User: The target is ribonuclease VapC from unclassified Chloroflexota.

Target sequence: MRYLLDTTLLLDYVHEHPGAIRLLGELFSEWHELYSCDVVVCEALSGGSAVERRALRTLLDALEYVAVDPAAARWAAESRRVAEDGRRRGLGDALIAGVAVGLGATVVSRDRPDFARQGVPVREY

Starting antibody Fv, numbered sequentially along each chain: VH: QVQLVQSGAEVKKPGSSVKVSCKASGGNFRSFPISWVRQAPGQGLEYLGEVFPAYGKTNYNKKFKGRVTITADKSTSTAYMELSSLRSEDTAVYYCARGLNAVFIEEDPDDYWGQGTMVTVSS VL: DVVMTQSPLSLPVTLGQPASISCRSSQSLVFLQGIDALNWFQQRPGQSPRRLIYKASDRASGVPDRFSGSGSGTDFTLKISRVEAEDVGVYYCMQNVELPFTFGQGTKLEIK

Backbone model:
């Protein structure tokens, strides 16, 4: 299967969240295509300690990288125009969803509602 | 489980290059780094570097900067280590290994070393 | 580079007796969440290395429980509670917290 790993999963992993550790270990041990994208890379490496960033860089180096392309960007723009109760979707979540749609991938995230409302398959942990 | 099989022994002249292969079977080759370690006769172990097959990212020991190139071919599940400008001091057994990077949780690392490839550099 | 120093470098032991190998690093090996990124490998004569211990104290699968690792920060110990003939070989500590990963010099364990 194809999985796009959201920033929350990667951060939870280096913070030793039990669900994140179990799920990521399962995904690496099975025949899956595991992806990141430019938004996830940017968010994951934007903070934390130097040790945490080094661990995150190693995890990201193990994933297939996909850049946001024009189709994903236009998909994200349309998703952001659909407001619910006055709330606009975050730019990052919309772009990640757009990449996932183009890949035919399931998003792996702690934040199921943020992706499920966009009609993208989600795997929680 | 993961099994790593290396190419055969090589005899090389000083100043030449050698390229050692490491074919992986079992497990997910694309997601795990492959490291290279050498051992001169009667000496200890020395890390050369690693490659992440999925993205092609490499990390090298600066001691070998400019002389070592590590690559991976996802279509054949094979990693390569090339050492150039060979010297007699480069005579060693060269191992490939998986699981040397601490970030990945490895439950059974003993299956993750190749058998070694002897490279002899002599004039 | 992180320097790993082992002692002793040569360790003759009588069968059935305990053995202990020290490993000291030039800097702390504490990694994420207090985990020590220290490993112990065994290399039997003519064989590839085999991991015995990871995370300073966790035994790898299939490793007999007579092998144990301890220590934290910069000082680590591998112990064999009762040495058997099959334990002959060279033992290496390795840090995997900082690139390049580095090994100790090795400790050659021999039956007296």
């Amino acid at each position: 299967m194809r999985y796009l790993l959201d920033t929350t999963l990667l951060l939870d992993y280096v913070h030793e969240h039990p669900g994140a550790i179990r799920l990521l270990g399962e995904l690496f041990s099975e025949w899956h295509e595991l992806y990141s994208c430019d938004v996830v890379v940017c968010e994951a490496l934007s903070g934390g300690s130097a040790v945490e960033r080094r661990a995150l860089r190693t995890l990201l180096d193990a994933l297939e990288y996909v850049a946001v392309d024009p189709a994903a960007a236009r998909w994200a723009a349309e998703s952001r125009r659909v407001a619910e109760d006055g709330r606009r979707r975050g730019l990052g979540d919309a772009l990640i969803a757009g990449v996932a749609v183009g890949l035919g991938a399931t998003v792996v995230s702690r934040d199921r509602p943020d992706f499920a409302r966009q009609g993208v398959p989600v795997r929680e942990y | 489980q993961v099994q790593l099989v290396q190419s055969g022994a090589e005899v090389k002249k000083p100043g030449s290059s050698v390229k050692v292969s490491c074919k992986a079977s079992g497990g997910n080759f694309r997601s795990f780094p492959i490291s290279w370690v050498r051992q001169a006769p009667g000496q200890g172990l020395e890390y050369l570097g690693e490659v992440f097959p999925a993205y092609g990212k490499t990390n090298y020991n600066k001691k070998f900067k400019g002389r070592v190139t590590i690559t991976a071919d996802k279509s054949t599940s094979t990693a390569y280590m090339e050492l150039s400008s060979l010297r007699s001091e480069d005579t060693a057994v060269y191992y490939c290994a998986r699981g040397l990077n601490a970030v990945f949780i490895e439950e059974d690392p003993d299956d993750y070393w190749g058998q070694g490839t002897m490279v002899t550099v002599s004039s | 580079d992180v320097v790993m120093t082992q002692s002793p470098l040569s360790l003759p032991v009588t069968l059935g007796q305990p053995a202990s190998i020290s490993c000291r690093s030039s800097q702390s090996l504490v990694f994420l969440q207090g985990i020590d990124a220290l490993n112990w490998f065994q290399q039997r004569p003519g064989q590839s290395p085999r991991r015995l211990i990871y995370k300073a104290s966790d035994r790898a699968s299939g490793v007999p429980d007579r092998f144990s690792g301890s220590g934290s920060g910069t000082d680590f110990t591998l112990k064999i509670s009762r040495v058997e003939a099959e334990d002959v070989g060279v033992y290496y500590c390795m840090q995997n917290v900082e690139l390049p990963f580095t090994f100790g010099q090795g400790t050659k364990l021999e039956i007296k």

Model: All structures and binding effects here are computed, not measured.

User: What does light-chain I35→V do?

Model: It scores about level with the parent sequence, which is replaced only when a mutant scores above it. This CDR-L1 isoleucine just grazes target E16, and the shorter valine has no stable contact. Elsewhere, target E64 trades a salt bridge with heavy-chain K74 for a backbone hydrogen bond with heavy-chain Y55.

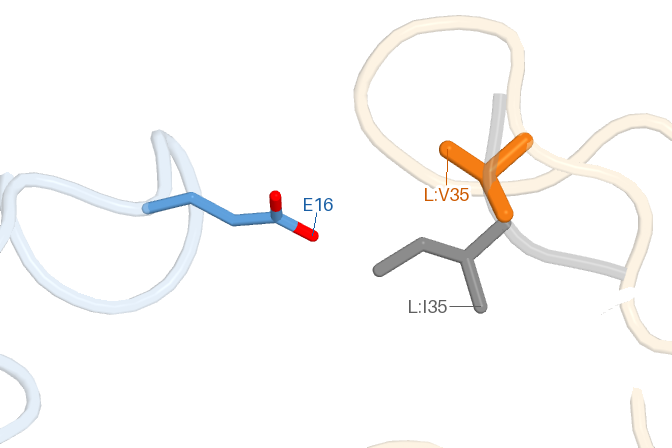
Light-chain I35→V near target E16, with the old side chain gray, the new one orange and target residues blue. Each close-up shows one of several predicted models, with close polar atoms joined by dashes; the discussion ignores those that don't recur across predictions.

User: And light-chain L32→W?

Model: This mutation is predicted to impair binding severely. The CDR-L1 leucine nestles against target V14, V51, E52 and A55, whereas the mutant cannot be placed reliably. Tryptophan is probably too bulky for this helical patch.

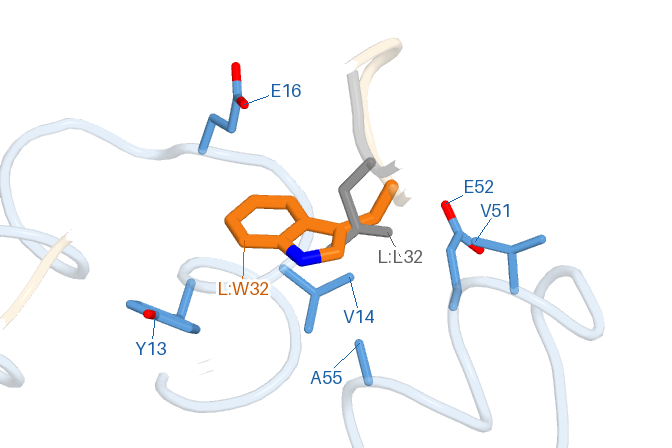
Light-chain L32→W among target V14, V51, E52 and A55.

User: What about heavy-chain V103→E?

Model: It scores far below the parent sequence. This CDR-H3 valine makes a backbone hydrogen bond to target Y13 and rests against A55, T58 and L59. Glutamate yields no dependable complex, plausibly because burying a charge on that largely nonpolar surface is costly.

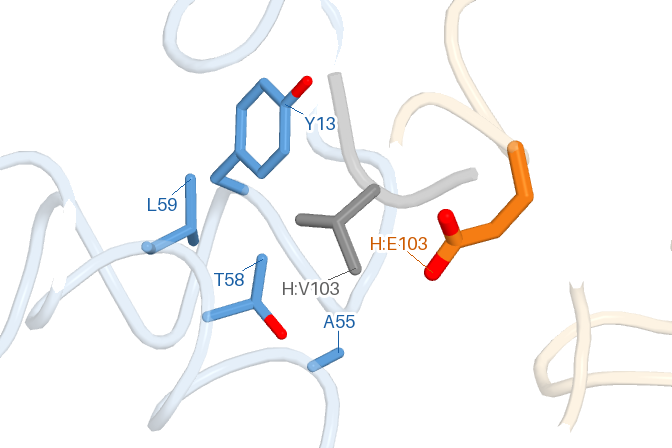
Heavy-chain V103→E overlaid on the parent pose, with target Y13, A55, T58 and L59.

User: And heavy-chain V103→M?

Model: Methionine also scores far below the parent sequence, with its docking uncertain. Being nonpolar is not enough to replace valine against target A55, T58 and L59. Both substitutes are longer, which suggests limited room.

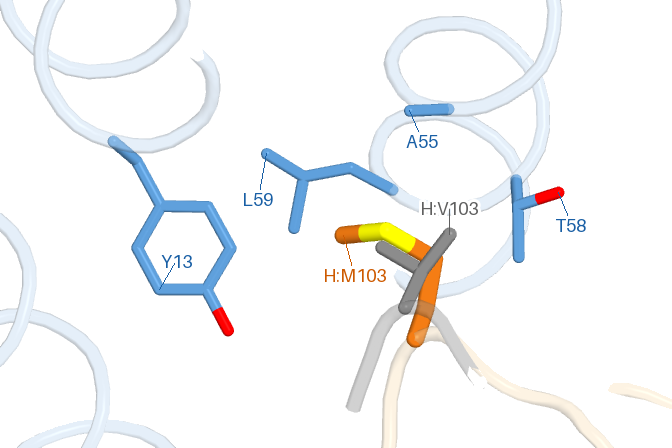
Heavy-chain V103→M with target Y13, A55, T58 and L59.

User: How does heavy-chain R30→Y fare?

Model: It is predicted to impair binding greatly. The CDR-H1 arginine forms a salt bridge with target E64, which neutral tyrosine cannot reproduce. That may be why no convincing pose emerges.

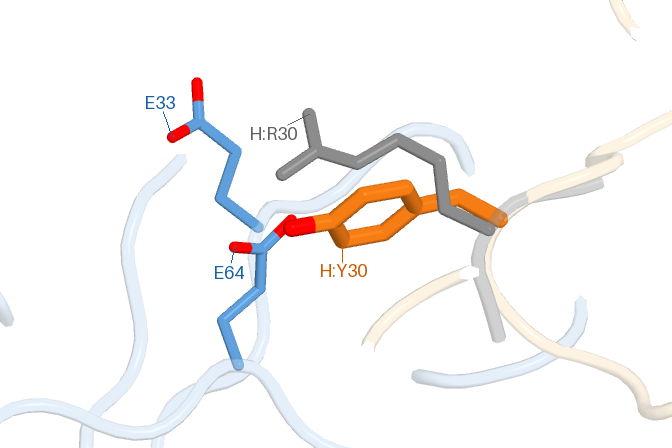
Heavy-chain R30→Y overlaid on the parent pose, near target E33 and E64.

User: What happens with heavy-chain N59→S?

Model: The mutant scores below the parent sequence. Its placement is uncertain, yet the CDR-H2 asparagine has no stable target contact to lose, so the contacts do not explain this result.

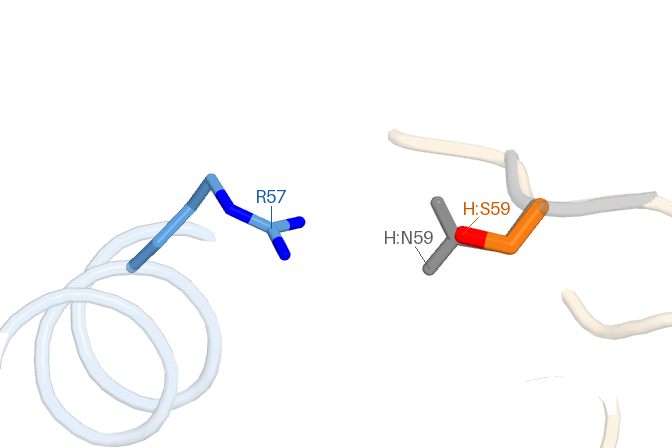
Heavy-chain N59→S overlaid on the parent pose, near target R57.

User: And heavy-chain F52→H?

Model: Predicted binding is strongly impaired. This CDR-H2 phenylalanine lies against T58, D61 and A62 on a target helix. Histidine gives no reliable pose, perhaps because its smaller, more polar ring covers that surface poorly.

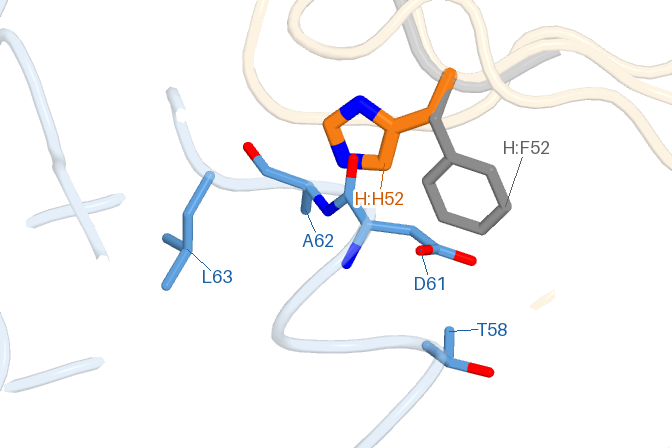
Heavy-chain F52→H overlaid on the parent pose, with target T58, D61 and A62.

User: What does heavy-chain P109→K do?

Model: Predicted binding is essentially unchanged. Neither residue at this CDR-H3 position touches the target consistently, which may be why the added charge is tolerated. The starting antibody remains the parent sequence.

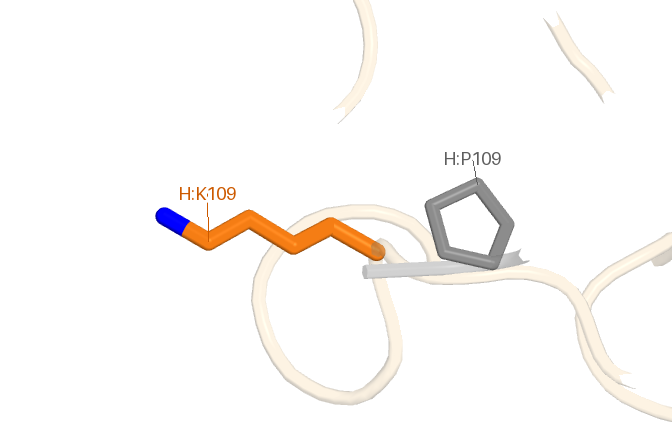
Heavy-chain P109→K, with the parent overlaid on the mutant's pose.

User: How about heavy-chain S31→H?

Model: It scores far above the parent sequence and takes its place. Serine at this CDR-H1 position touches only target F28. Histidine keeps that contact, reaches L34 and hydrogen-bonds to the target backbone at H32, L34 and A62. Heavy-chain A54 also settles against target L63 and E64. The ring probably helps by combining a broader packing surface with nitrogens that can reach exposed backbone groups.

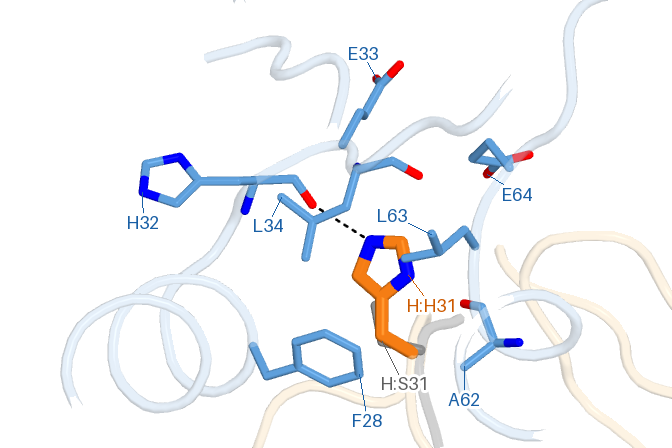
Heavy-chain S31→H with target F28, H32, L34 and A62.

User: And heavy-chain F52→M?

Model: This scores below the new parent sequence. Methionine retains the contacts with target D61 and A62 but loses T58. Together with the histidine result at this position, that suggests a preference for a broad, nonpolar ring.

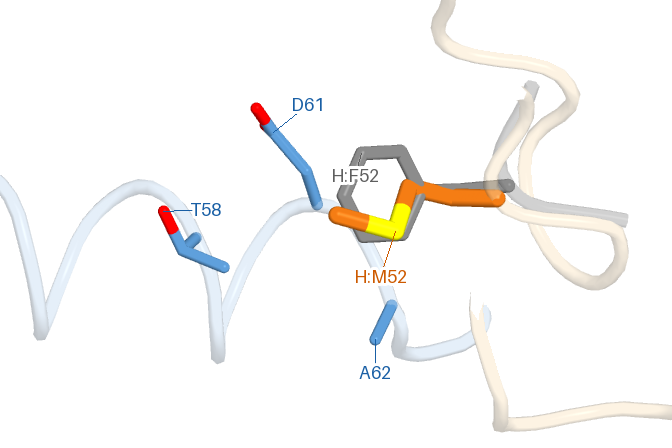
Heavy-chain F52→M beside target T58, D61 and A62.

User: What about heavy-chain A54→Y?

Model: It is predicted to impair binding sharply. The CDR-H2 alanine fits against target L63 and E64, while tyrosine makes no lasting contact and heavy-chain Y55 takes over that spot. Heavy-chain R30 loses its contact with target E33 and its salt bridge to E64, and heavy-chain H31 loses its hydrogen bond to target L34. The extra bulk seems to dislodge the neighboring loop.

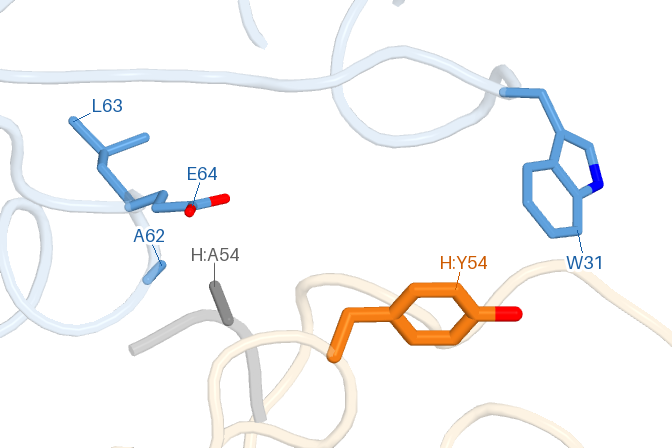
Heavy-chain A54→Y near target L63 and E64.

User: How does heavy-chain R30→I compare?

Model: It scores far below the parent sequence. Arginine touches target E33 and pairs with E64, whereas isoleucine leaves the complex poorly defined. As with tyrosine at this position, the likely problem is losing a long, positive side chain beside two acidic residues.

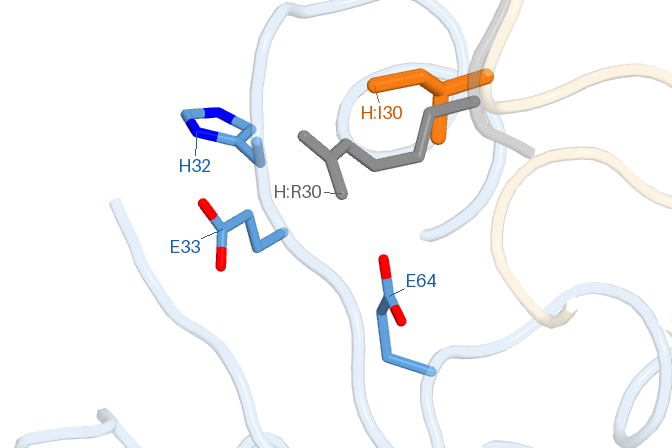
Heavy-chain R30→I overlaid on the parent pose, near target H32, E33 and E64.

User: And heavy-chain Y55→S?

Model: This is predicted to improve binding greatly, and it joins heavy-chain H31 in the parent sequence. The CDR-H2 tyrosine leans on target Y65. Serine instead sits against target D61 and hydrogen-bonds to its backbone. A hydroxyl on a short side chain may let the loop fit the helix more closely.

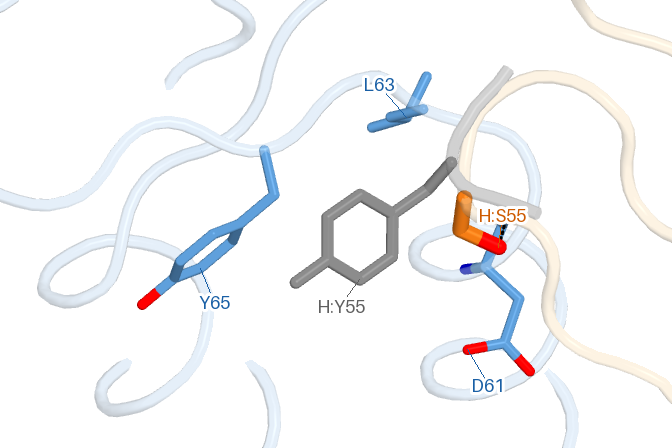
Heavy-chain Y55→S with target D61, L63 and Y65.

User: What does heavy-chain F104→L do?

Model: It scores on a par with the parent sequence, so phenylalanine stays. That CDR-H3 ring touches target F28, T58, L59 and A62, while leucine keeps only F28. Heavy-chain E107 also loses its hold on target Y13 and F28, and heavy-chain H31 gains contact with target E33. The contacts do not explain why these losses cost so little.

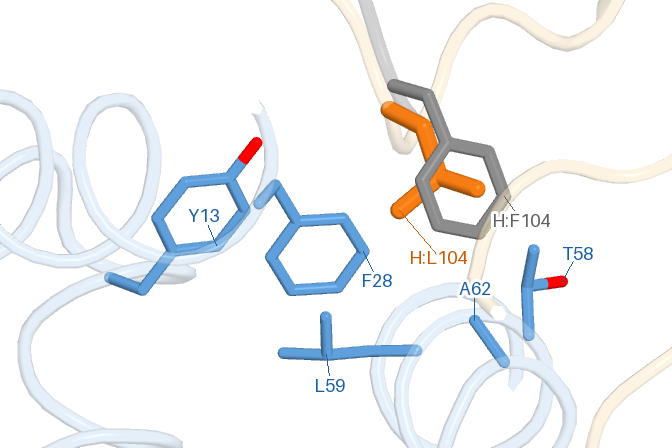
Heavy-chain F104→L among target F28, T58, L59 and A62.

User: How about heavy-chain E107→I?

Model: The mutant scores above the parent sequence and is carried forward. This CDR-H3 glutamate hydrogen-bonds to target Y13 and lies against Y13, G25 and F28. Isoleucine gives up the bond and contacts Y13, L24 and F28, while heavy-chain E106 gains contact with target E16. A nonpolar side chain probably suits these aromatic and aliphatic neighbors better than a carboxylate.

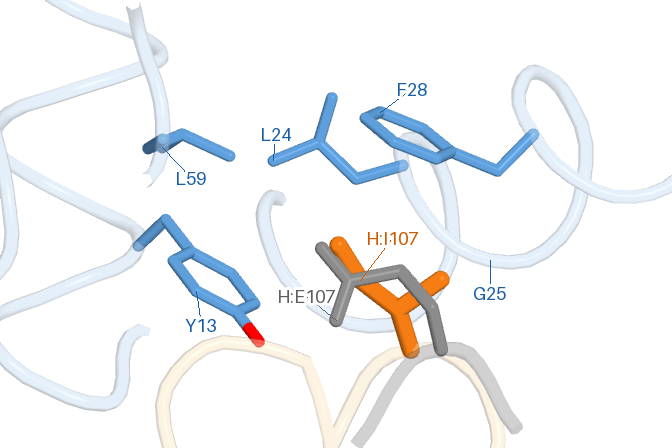
Heavy-chain E107→I with target Y13, L24, G25 and F28.

User: And heavy-chain F32→M?

Model: Predicted binding barely changes, and the mutation is not kept. Both side chains at this CDR-H1 position touch target F28, so a ring appears unnecessary for that contact.

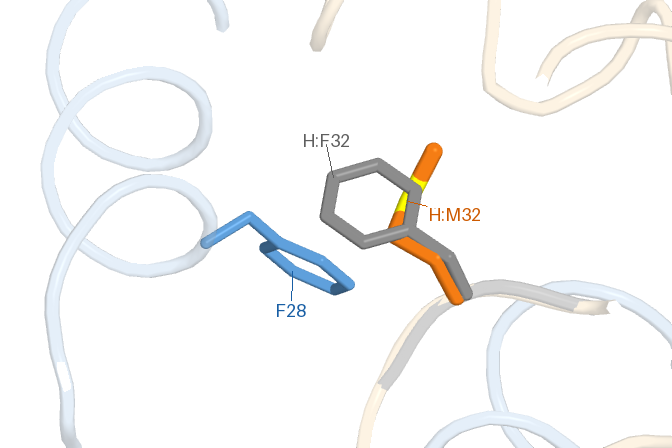
Heavy-chain F32→M beside target F28.

User: Which sequence comes out best, and what does this target want?

Model: The best carries heavy-chain S31→H + Y55→S + E107→I and scores far above the start, with a confidently predicted interface.

Final sequence: VH: QVQLVQSGAEVKKPGSSVKVSCKASGGNFRHFPISWVRQAPGQGLEYLGEVFPASGKTNYNKKFKGRVTITADKSTSTAYMELSSLRSEDTAVYYCARGLNAVFIEIDPDDYWGQGTMVTVSS VL: DVVMTQSPLSLPVTLGQPASISCRSSQSLVFLQGIDALNWFQQRPGQSPRRLIYKASDRASGVPDRFSGSGSGTDFTLKISRVEAEDVGVYYCMQNVELPFTFGQGTKLEIK

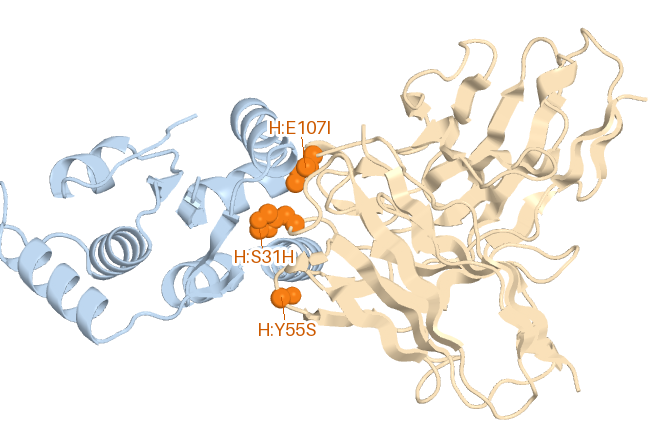
The final complex, with the target pale blue, the antibody pale orange and the side chains that differ from the start as orange spheres.

The predictions favor well-fitted nonpolar side chains against the target's helices: leucine at light-chain 32, compact valine at heavy-chain 103, phenylalanine at heavy-chain 52 and isoleucine at heavy-chain 107. There is some latitude around target F28, where heavy-chain 32 accepts methionine and heavy-chain 104 accepts leucine.

For polar contacts, they favor arginine at heavy-chain 30 opposite target E64, with histidine at heavy-chain 31 and serine at heavy-chain 55 hydrogen-bonding to the target backbone. A small alanine suits heavy-chain 54.

They argue against large rings at light-chain 32 or heavy-chain 54, longer side chains at heavy-chain 103, polar or flexible replacements for heavy-chain F52, and removing the positive charge at heavy-chain 30.